# Designing an antibody Fv against a DUF4031 protein

This site posed a problem of mixed chemistry: aromatic and aliphatic side chains lay among lysine, arginine and aspartate. Covering nonpolar surface generally helps binding, but burying a charge without a partner is costly. The target was a DUF4031 domain-containing protein from Alphaproteobacteria, and the binder was an antibody Fv. Every structure and outcome here was predicted, and none was measured.

Target sequence: MAVYVDQPLFPFGRMVMCHMWADSLDELHAMADRLGLKRAWFQCPPKASWEHYDVSKGVRAKALAFGAIETDRYGAVYFVAQREGRTEVVERIDRVRQQAAEDALAEQLSQVEASP

Starting Fv: VH: EVQLVQSGAEVKKPGSSVKVSCKASGGPFNIYGISWVRQAPGQGLEWMGGIIPVDGTTNYAQKFQGRVTITADESTSTAYMELSSLRSEDTAVYYCARFDKLDNFFDSWGQGTLVTVSS VL: NFMLTQPHSVSESPGKTVTISCTRSSGSILKSYVYWYQQRPGSAPTTVIYRDDIRASGVPDRFSGSIDSSSNSASLTISGLKTEDEADYYCQSYDGSSKYTVFGGGTKLTVL

The predicted pose of the binder on its target:
């Protein structure tokens, strides 16, 4: 039962935005209300392919302060793939995330090994 | 940001086939869609079809059904489009593009591959 | 599935305003987002308008998108025309029922 935000990487006019979504619409809209977002800004089918809000860096920071969970750049795709039953997409992202974690650990250990 | 780099220009005879490659780097390739869009000289953009590389799911425009095959090789981060039974009307620039299924648009384009069909 | 119809060409003088229409043949224009791409000769398309009316990163304020539900159309408006705006412009939507990507026929903008 959570609200999520991803990284502010996609263009939106002169701003770079991120997505905000949740496990349920009630949780999503409750967070949106707390952030002062208008319901008219809600993105959903059929016009959008999934249920979310687009949020600025500043709104994202407030969402995190209110308990939203930060995800990597795969978060939105992972959420939608799980909902649609696309198990191969989910498993591929799990492997990509695992490889990134292993690479980060290897890089950290390399820096420790080089230190006095 | 993903970058899409396509194979070089080709000259083909009518009745033959062409296979154009699209190699992705710098971002996720296999969990989004890769689509192929062509543009005949002086003409507009024409969607041919696409693939989701991780599970091989394809969707083809009816005009190309039976002549086009779109595939992907995850180990090389490369998608392919093969068009068979070539005609002079198939002379075009062929683009690969990443289809953002979340927003239903193309967020990255390859540089294009000119395919010329002449006798 | 539906078609998107654009004028073949438009022209206007520097400093003036041009509007490029994109009319949907069946079903409501409101059912899908409309995207606009700019294409210069020899180059791949680039996005200029995102989700009906949002400018892509780096696109000047003089570019704007709009939707007119009464005419079942989208429009790209370019004010303060510059010679660098001379390009082909395409609208695009997605047909969720057929799972087809639909492009408009394209519009050549000439700045004279």
């Amino acid at each position: 039962m959570a609200v999520y935000v991803d990284q502010p990487l996609f263009p939106f006019g002169r701003m770079v935005m991120c997505h905000m979504w949740a496990d349920s619409l009630d949780e999503l809209h409750a967070m949106a209300d707390r952030l002062g977002l208008k319901r008219a800004w809600f993105q959903c089918p059929p016009k959008a392919s999934w249920e979310h809000y687009d949020v600025s860096k500043g709104v994202r920071a407030k969402a995190l302060a209110f308990g939203a969970i930060e995800t990597d750049r795969y978060g939105a795709v992972y959420f939608v793939a799980q909902r649609e039953g696309r198990t191969e997409v989910v498993e591929r992202i799990d492997r990509v995330r695992q490889q990134a974690a292993e690479d980060a650990l290897a890089e950290q250990l390399s820096q420790v090994e080089a230190s006095p | 940001e993903v970058q899409l780099v396509q194979s070089g220009a080709e000259v083909k005879k009518p009745g033959s086939s062409v296979k154009v490659s699209c190699k992705a780097s710098g971002g996720p390739f296999n969990i989004y869609g890769i689509s192929w869009v062509r543009q005949a000289p002086g003409q507009g953009l024409e969607w041919m079809g696409g693939i989701i590389p991780v599970d091989g799911t394809t969707n083809y425009a009816q005009k190309f059904q039976g002549r086009v095959t779109i595939t992907a090789d995850e180990s090389t981060s490369t998608a392919y489009m093969e068009l068979s039974s070539l005609r002079s009307e198939d002379t075009a620039v062929y683009y690969c593009a990443r289809f953002d299924k979340l927003d239903n648009f193309f967020d990255s384009w390859g540089q294009g591959t000119l395919v010329t069909v002449s006798s | 599935n539906f078609m998107l119809t654009q004028p073949h060409s438009v022209s206007e003088s520097p400093g003036k305003t041009v509007t490029i229409s994109c009319t949907r043949s069946s079903g409501s224009i409101l059912k899908s987002y409309v995207y606009w791409y700019q294409q210069r000769p020899g180059s791949a398309p680039t996005t200029v308008i995102y989700r009906d009316d949002i400018r892509a990163s780096g696109v000047p304020d003089r570019f704007s998108g709009s939707i007119d539900s009464s005419s079942n159309s989208a429009s790209l408006t370019i004010s303060g025309l510059k010679t660098e705006d001379e390009a082909d412009y395409y609208c695009q939507s997605y047909d969720g029922s057929s799972k087809y990507t639909v492009f408009g026929g394209g519009t050549k903008l000439t700045v004279l």

Binder residues carry H: or L: for the heavy or light chain, and target residues have no prefix. Numbering is sequential along each chain.

In the starting model, CDR-H1 and CDR-H2 lay against helical residues including Y74, V89, R92 and I93, while CDR-H3 met S49 and W50. The light chain supplied salt bridges from L:R51 to D54 and from L:D52 to K47. Each mutant was compared with the working design, meaning the best one up to that point.

## 1. H:V54I and H:D55L

Predicted affinity was higher with H:V54I and H:D55L, and both CDR-H2 mutations were kept. Valine had rested against V89 and R92; isoleucine lay against R92 and I93, with a backbone hydrogen bond to R92. At H:55, a salt bridge to R86 and contact with E88 gave way to a backbone hydrogen bond to R86 and packing against V89.

More hydrocarbon may have suited this helical surface, but neither mutation was tested alone. The pose also shifted, bringing L:R51 to F12 and Q43 and taking H:I31 from I93 to R73.

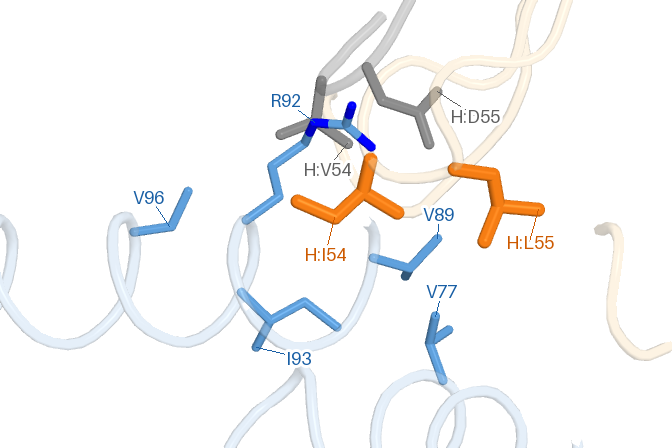
H:V54I and H:D55L near V89, R92 and I93, with the old binder laid onto the new pose, old side chains in gray, new ones in orange and target residues in blue. Throughout, dashed lines are the polar contacts of just the one model drawn; some don't hold up in repeat predictions, and the text doesn't count them.

## 2. H:N30F and L:D52F

Computed binding went down with H:N30F and L:D52F. In CDR-H1, phenylalanine kept contact with Y74 and reached V96, but lost asparagine's hydrogen bond to Y74. In CDR-L2, the salt bridge to K47 became simple packing. Either lost polar interaction could explain the decline.

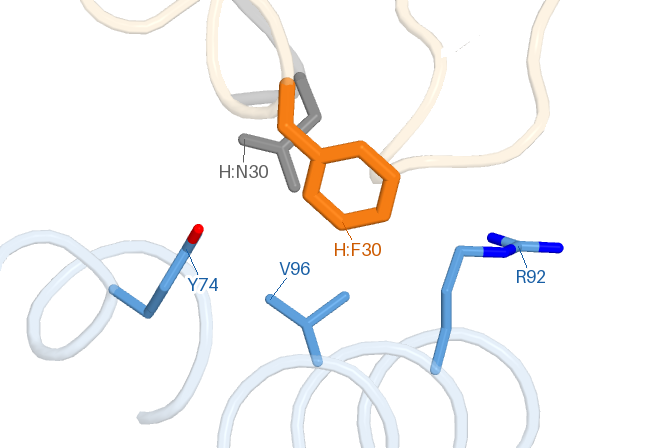
H:N30F beside Y74, R92 and V96.

## 3. L:K31E and L:D52W

The combination of L:K31E and L:D52W was predicted to impair binding severely. Position L:31, in CDR-L1, only grazed P46 and K47 with either charge. Tryptophan at L:52 leaned on K47 but could not replace the salt bridge. This again suggested that K47 favored an acidic partner at L:52, although the charge reversal may have contributed.

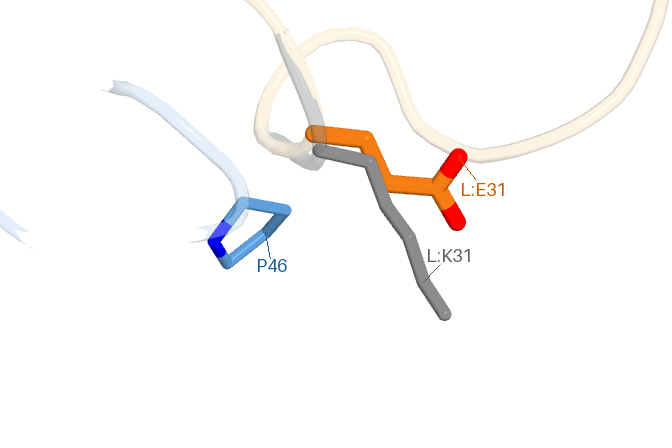
L:K31E next to P46.

## 4. H:I31L and H:I54V

The mutant carrying H:I31L and H:I54V was inferior by the score. Leucine preserved the CDR-H1 contacts with R73 and Y74. Valine touched V77 and I93 but lost both the packing and the backbone hydrogen bond to R92. Elsewhere, H:K101 lost its backbone bond to S49. The shorter side chain at H:54 was a plausible cause, though not an isolated one.

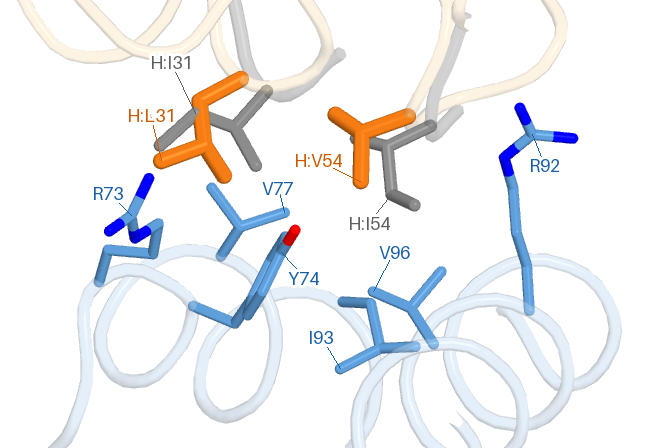
H:I54V and H:I31L among R73, Y74, V77, R92 and I93.

## 5. H:D103W and L:T101W

With H:D103W and L:T101W, the modelled interaction got stronger, and both entered the working design. Aspartate in CDR-H3 had merely brushed H52, whereas tryptophan spread across F10, M17, C18, H19 and D54 on the target's strands. H:L102 exchanged its backbone hydrogen bond to S49 for one to H19, and H:F105 reached F10.

Position L:101, in CDR-L3, made no consistent target contact before or after. The broad indole at H:103 was therefore the likelier source of the gain, although this pair could not establish that.

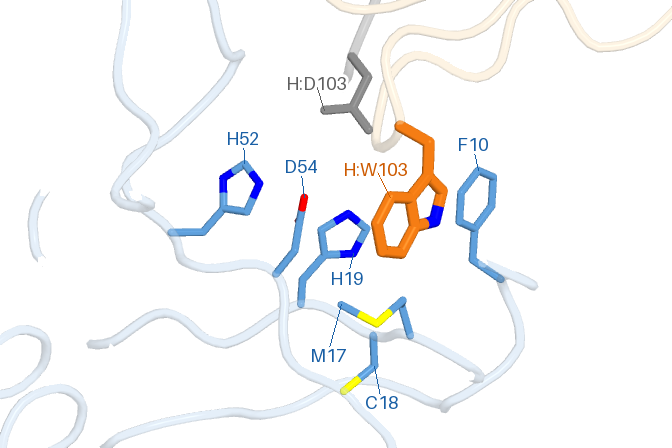
H:D103W with F10, M17, C18, H19, H52 and D54.

## 6. H:P53W and H:W103T

Predicted affinity was far lower after H:P53W and H:W103T. In CDR-H2, proline had scarcely reached R92, while tryptophan made a backbone hydrogen bond to it and touched V96. Threonine at H:103, however, kept only a glancing contact with H19, and its neighbors lost the H19 hydrogen bond and the F10 packing. Uncovering the strands probably outweighed anything gained on the helix.

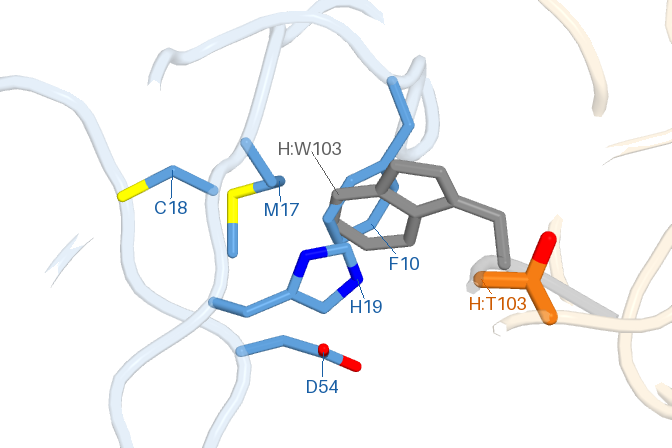
H:W103T with F10, M17, C18, H19 and D54.

## 7. H:W103G

On its own, H:W103G sent computed binding sharply down. Glycine removed the side chain that had covered the strand patch around F10 and H19, and the complex could no longer be placed reliably. This isolated the importance of H:103, though added loop flexibility may have compounded the lost packing.

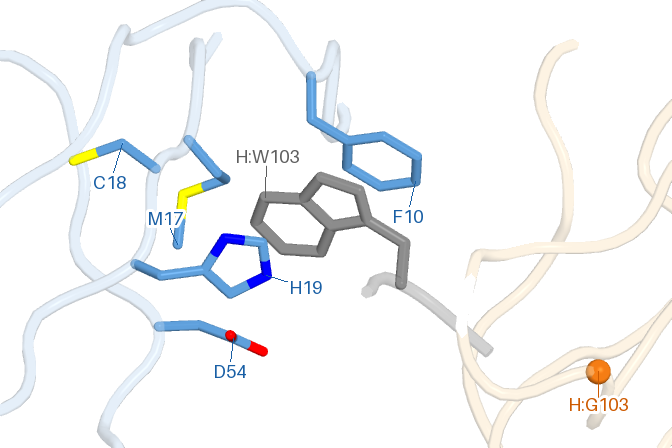
H:W103G laid onto the earlier design's pose, near F10, M17, C18, H19 and D54.

## 8. H:F105I

H:F105I was predicted to improve binding and was carried forward. Both side chains packed against F10 from CDR-H3, so the contacts did not explain the gain. The smaller, branched isoleucine may simply have fitted the available space better.

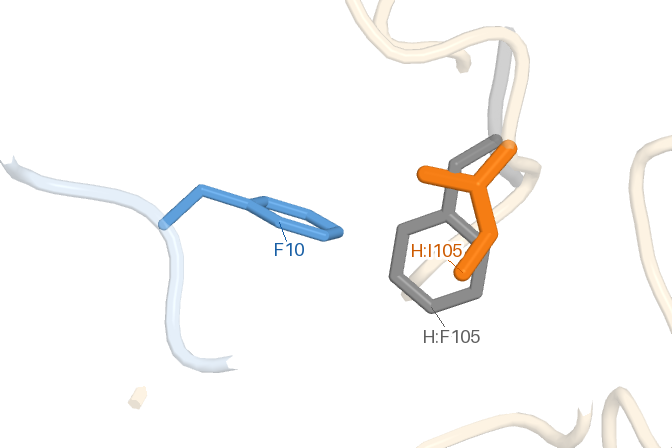
H:F105I beside F10.

## 9. H:W103Y

The modelled interaction got weaker with H:W103Y. Tyrosine still lay against F10, H19 and D54 and added a hydrogen bond to the M17 backbone, but it gave up packing on M17 and C18. The penalty was milder than with glycine, suggesting that a smaller ring did part of the indole's job.

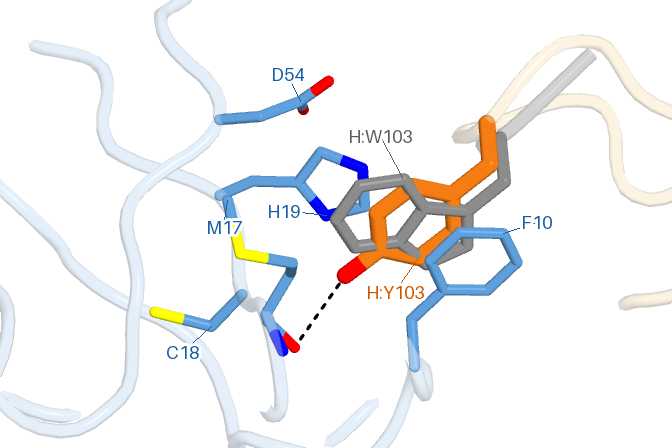
H:W103Y with F10, M17, C18, H19 and D54.

## 10. H:I54E and H:W103V

Together, H:I54E and H:W103V were far inferior by the score. No dependable pose emerged, so the new contacts were unknown. Glutamate put a charge where isoleucine had nestled against Y74, R92 and I93, and valine was probably too small to span tryptophan's patch. Their shares of the loss could not be separated.

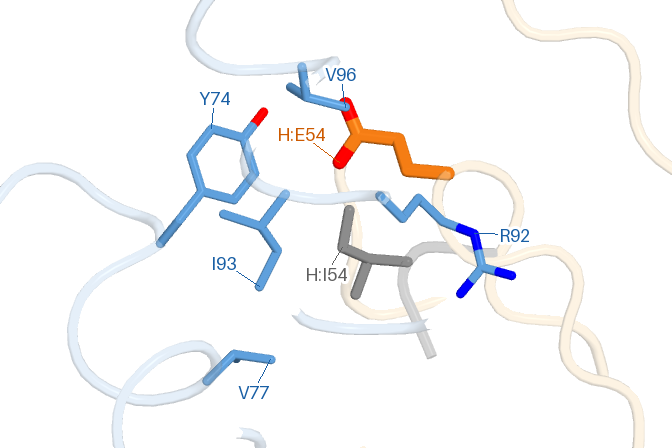
H:I54E laid onto the earlier design's pose, near Y74, R92 and I93.

## 11. H:N104L

Computed binding dropped steeply with H:N104L. This CDR-H3 asparagine had only skimmed K47 and A48. With leucine, the pose shifted and the residue ended up in faint contact with the target's L105 and Q108. Asparagine may have supported the loop's shape, a role that its sparse target contacts would not reveal.

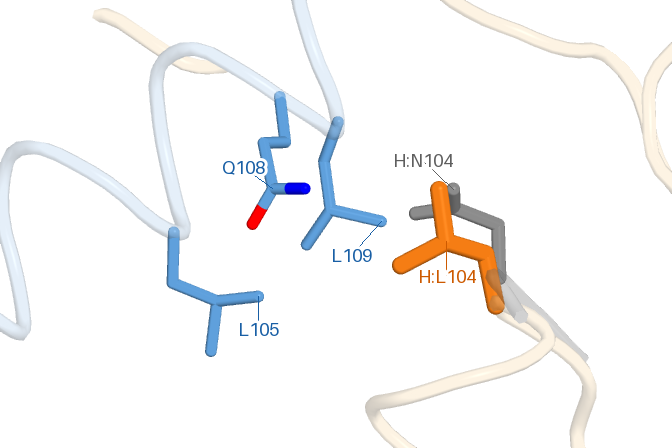
H:N104L near target residues L105, Q108 and L109, with the old binder laid onto the new pose.

## 12. H:W103F and L:L30G

H:W103F with L:L30G gave lower predicted affinity. Phenylalanine reached the same strand residues as tryptophan, and glycine in CDR-L1 turned a marginal contact with K47 into a backbone hydrogen bond. The contacts thus did not account for the decline. A smaller ring burying less surface, or a looser CDR-L1, might have been responsible.

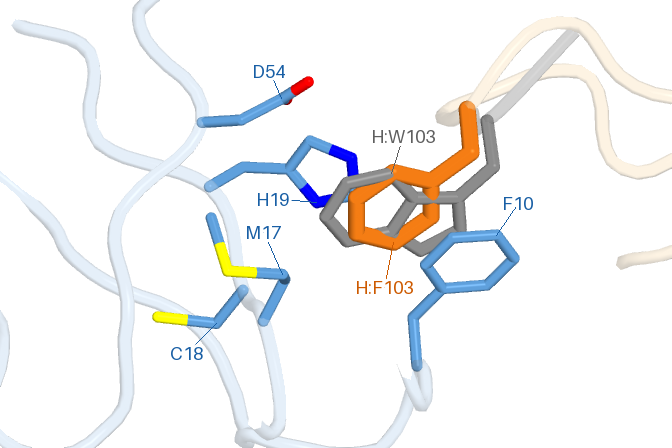
H:W103F with F10, M17, C18, H19 and D54.

## 13. H:L102V

The single mutation H:L102V was predicted to impair binding greatly. Valine retained this CDR-H3 position's backbone hydrogen bond to H19 and its packing against H19 and W50, so no lost partner explained the result. Being shorter and branched nearer the backbone, it may have filled the space less snugly.

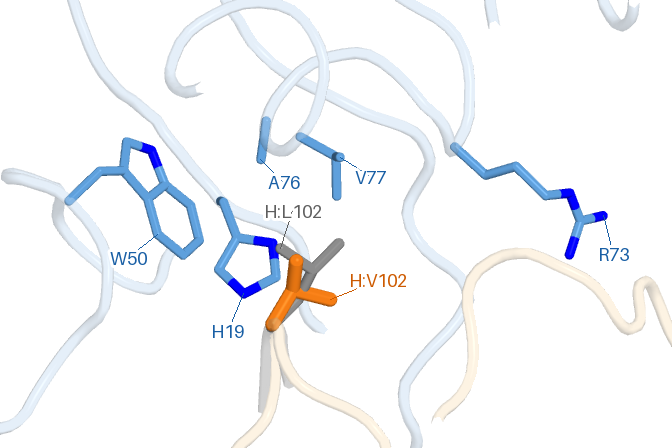
H:L102V among H19, W50, R73, A76 and V77.

## 14. L:S32F and L:Y50F

Predicted affinity was essentially unchanged by L:S32F and L:Y50F, and neither was kept. In CDR-L1, serine had hardly touched K47, while phenylalanine settled against P46, as did its neighbor L:K31. At framework position L:50, contact with F10 became marginal. The mutations could have been individually neutral or could have cancelled out.

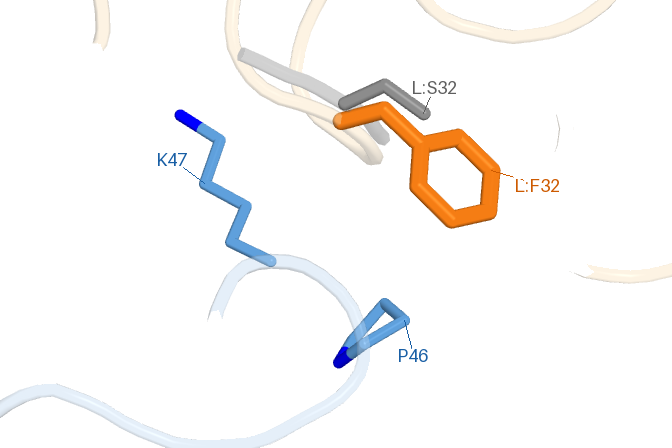
L:S32F beside P46 and K47.

## 15. L:Y50A

L:Y50A made the modelled interaction much weaker. Tyrosine had rested against F10, whereas alanine made no lasting target contact. Since the mutant with phenylalanine here had been tolerated, the ring seemed to matter more than the hydroxyl, perhaps also as support for neighboring loops.

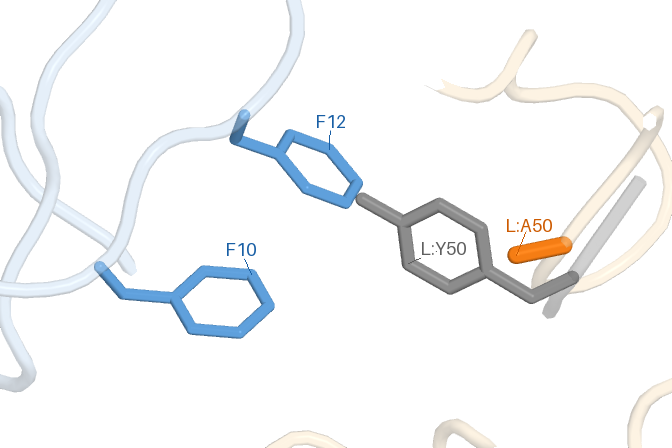
L:Y50A near F10 and F12.

## 16. H:L55Q and H:L102R

With H:L55Q and H:L102R, computed binding went far down. Glutamine kept the backbone hydrogen bond to R86 and added contact with V77. Arginine kept the backbone bond to H19 and gained a hydrogen bond to the R73 backbone, but lost leucine's packing against H19 and W50. A poor fit at H:102 would agree with the valine result, although glutamine's part remained untested.

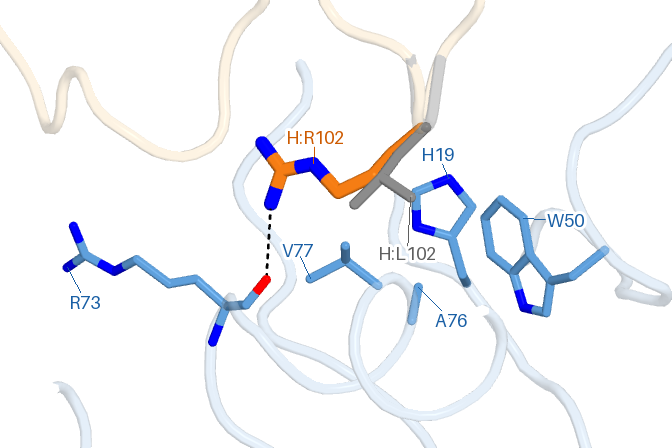
H:L102R among H19, W50, R73, A76 and V77.

## 17. H:L55I

H:L55I was about level with the working design by the score and was not adopted. Isoleucine preserved the backbone hydrogen bond to R86 and added one to R92. Because these bonds used the main chain, the choice between the two isomers may have mattered little.

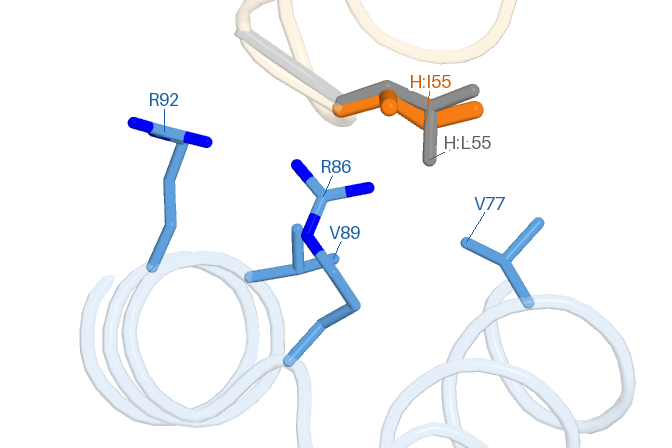
H:L55I near V77, R86, V89 and R92.

## The final design and what the target favored

The best design overall was mutant 8, carrying H:V54I, H:D55L, H:D103W, H:F105I and L:T101W. Its predicted affinity was far higher than that of the starting Fv, and its interface was modelled with confidence.

Final Fv: VH: EVQLVQSGAEVKKPGSSVKVSCKASGGPFNIYGISWVRQAPGQGLEWMGGIIPILGTTNYAQKFQGRVTITADESTSTAYMELSSLRSEDTAVYYCARFDKLWNIFDSWGQGTLVTVSS VL: NFMLTQPHSVSESPGKTVTISCTRSSGSILKSYVYWYQQRPGSAPTTVIYRDDIRASGVPDRFSGSIDSSSNSASLTISGLKTEDEADYYCQSYDGSSKYWVFGGGTKLTVL

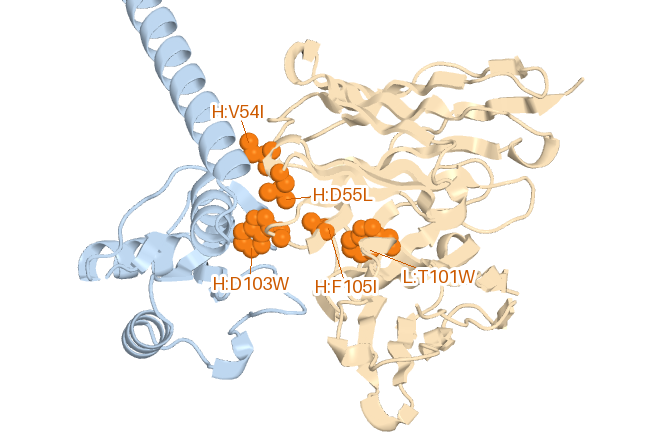
The whole final complex, with the target in pale blue, the binder in pale orange and side chains that differ from the start as orange spheres.

Above all, the predictions favored a precisely shaped, largely nonpolar CDR-H3. That meant tryptophan at H:103 across F10, M17, C18, H19 and D54, leucine at H:102 against H19 and W50, and isoleucine over phenylalanine at H:105 beside F10. Asparagine was strongly preferred to leucine at H:104 despite making little contact.

Around that loop, they favored an aromatic ring at L:50 near F10. On the less certain evidence of paired mutations, they also favored isoleucine at H:54 against Y74, R92 and I93, and aspartate at L:52 opposite K47. Either leucine or isoleucine served at H:55.

The changes to avoid, by these predictions, were shrinking H:103, putting a shorter or charged residue at H:102, removing the ring at L:50 and, probably, trading the K47 salt bridge for aromatic packing.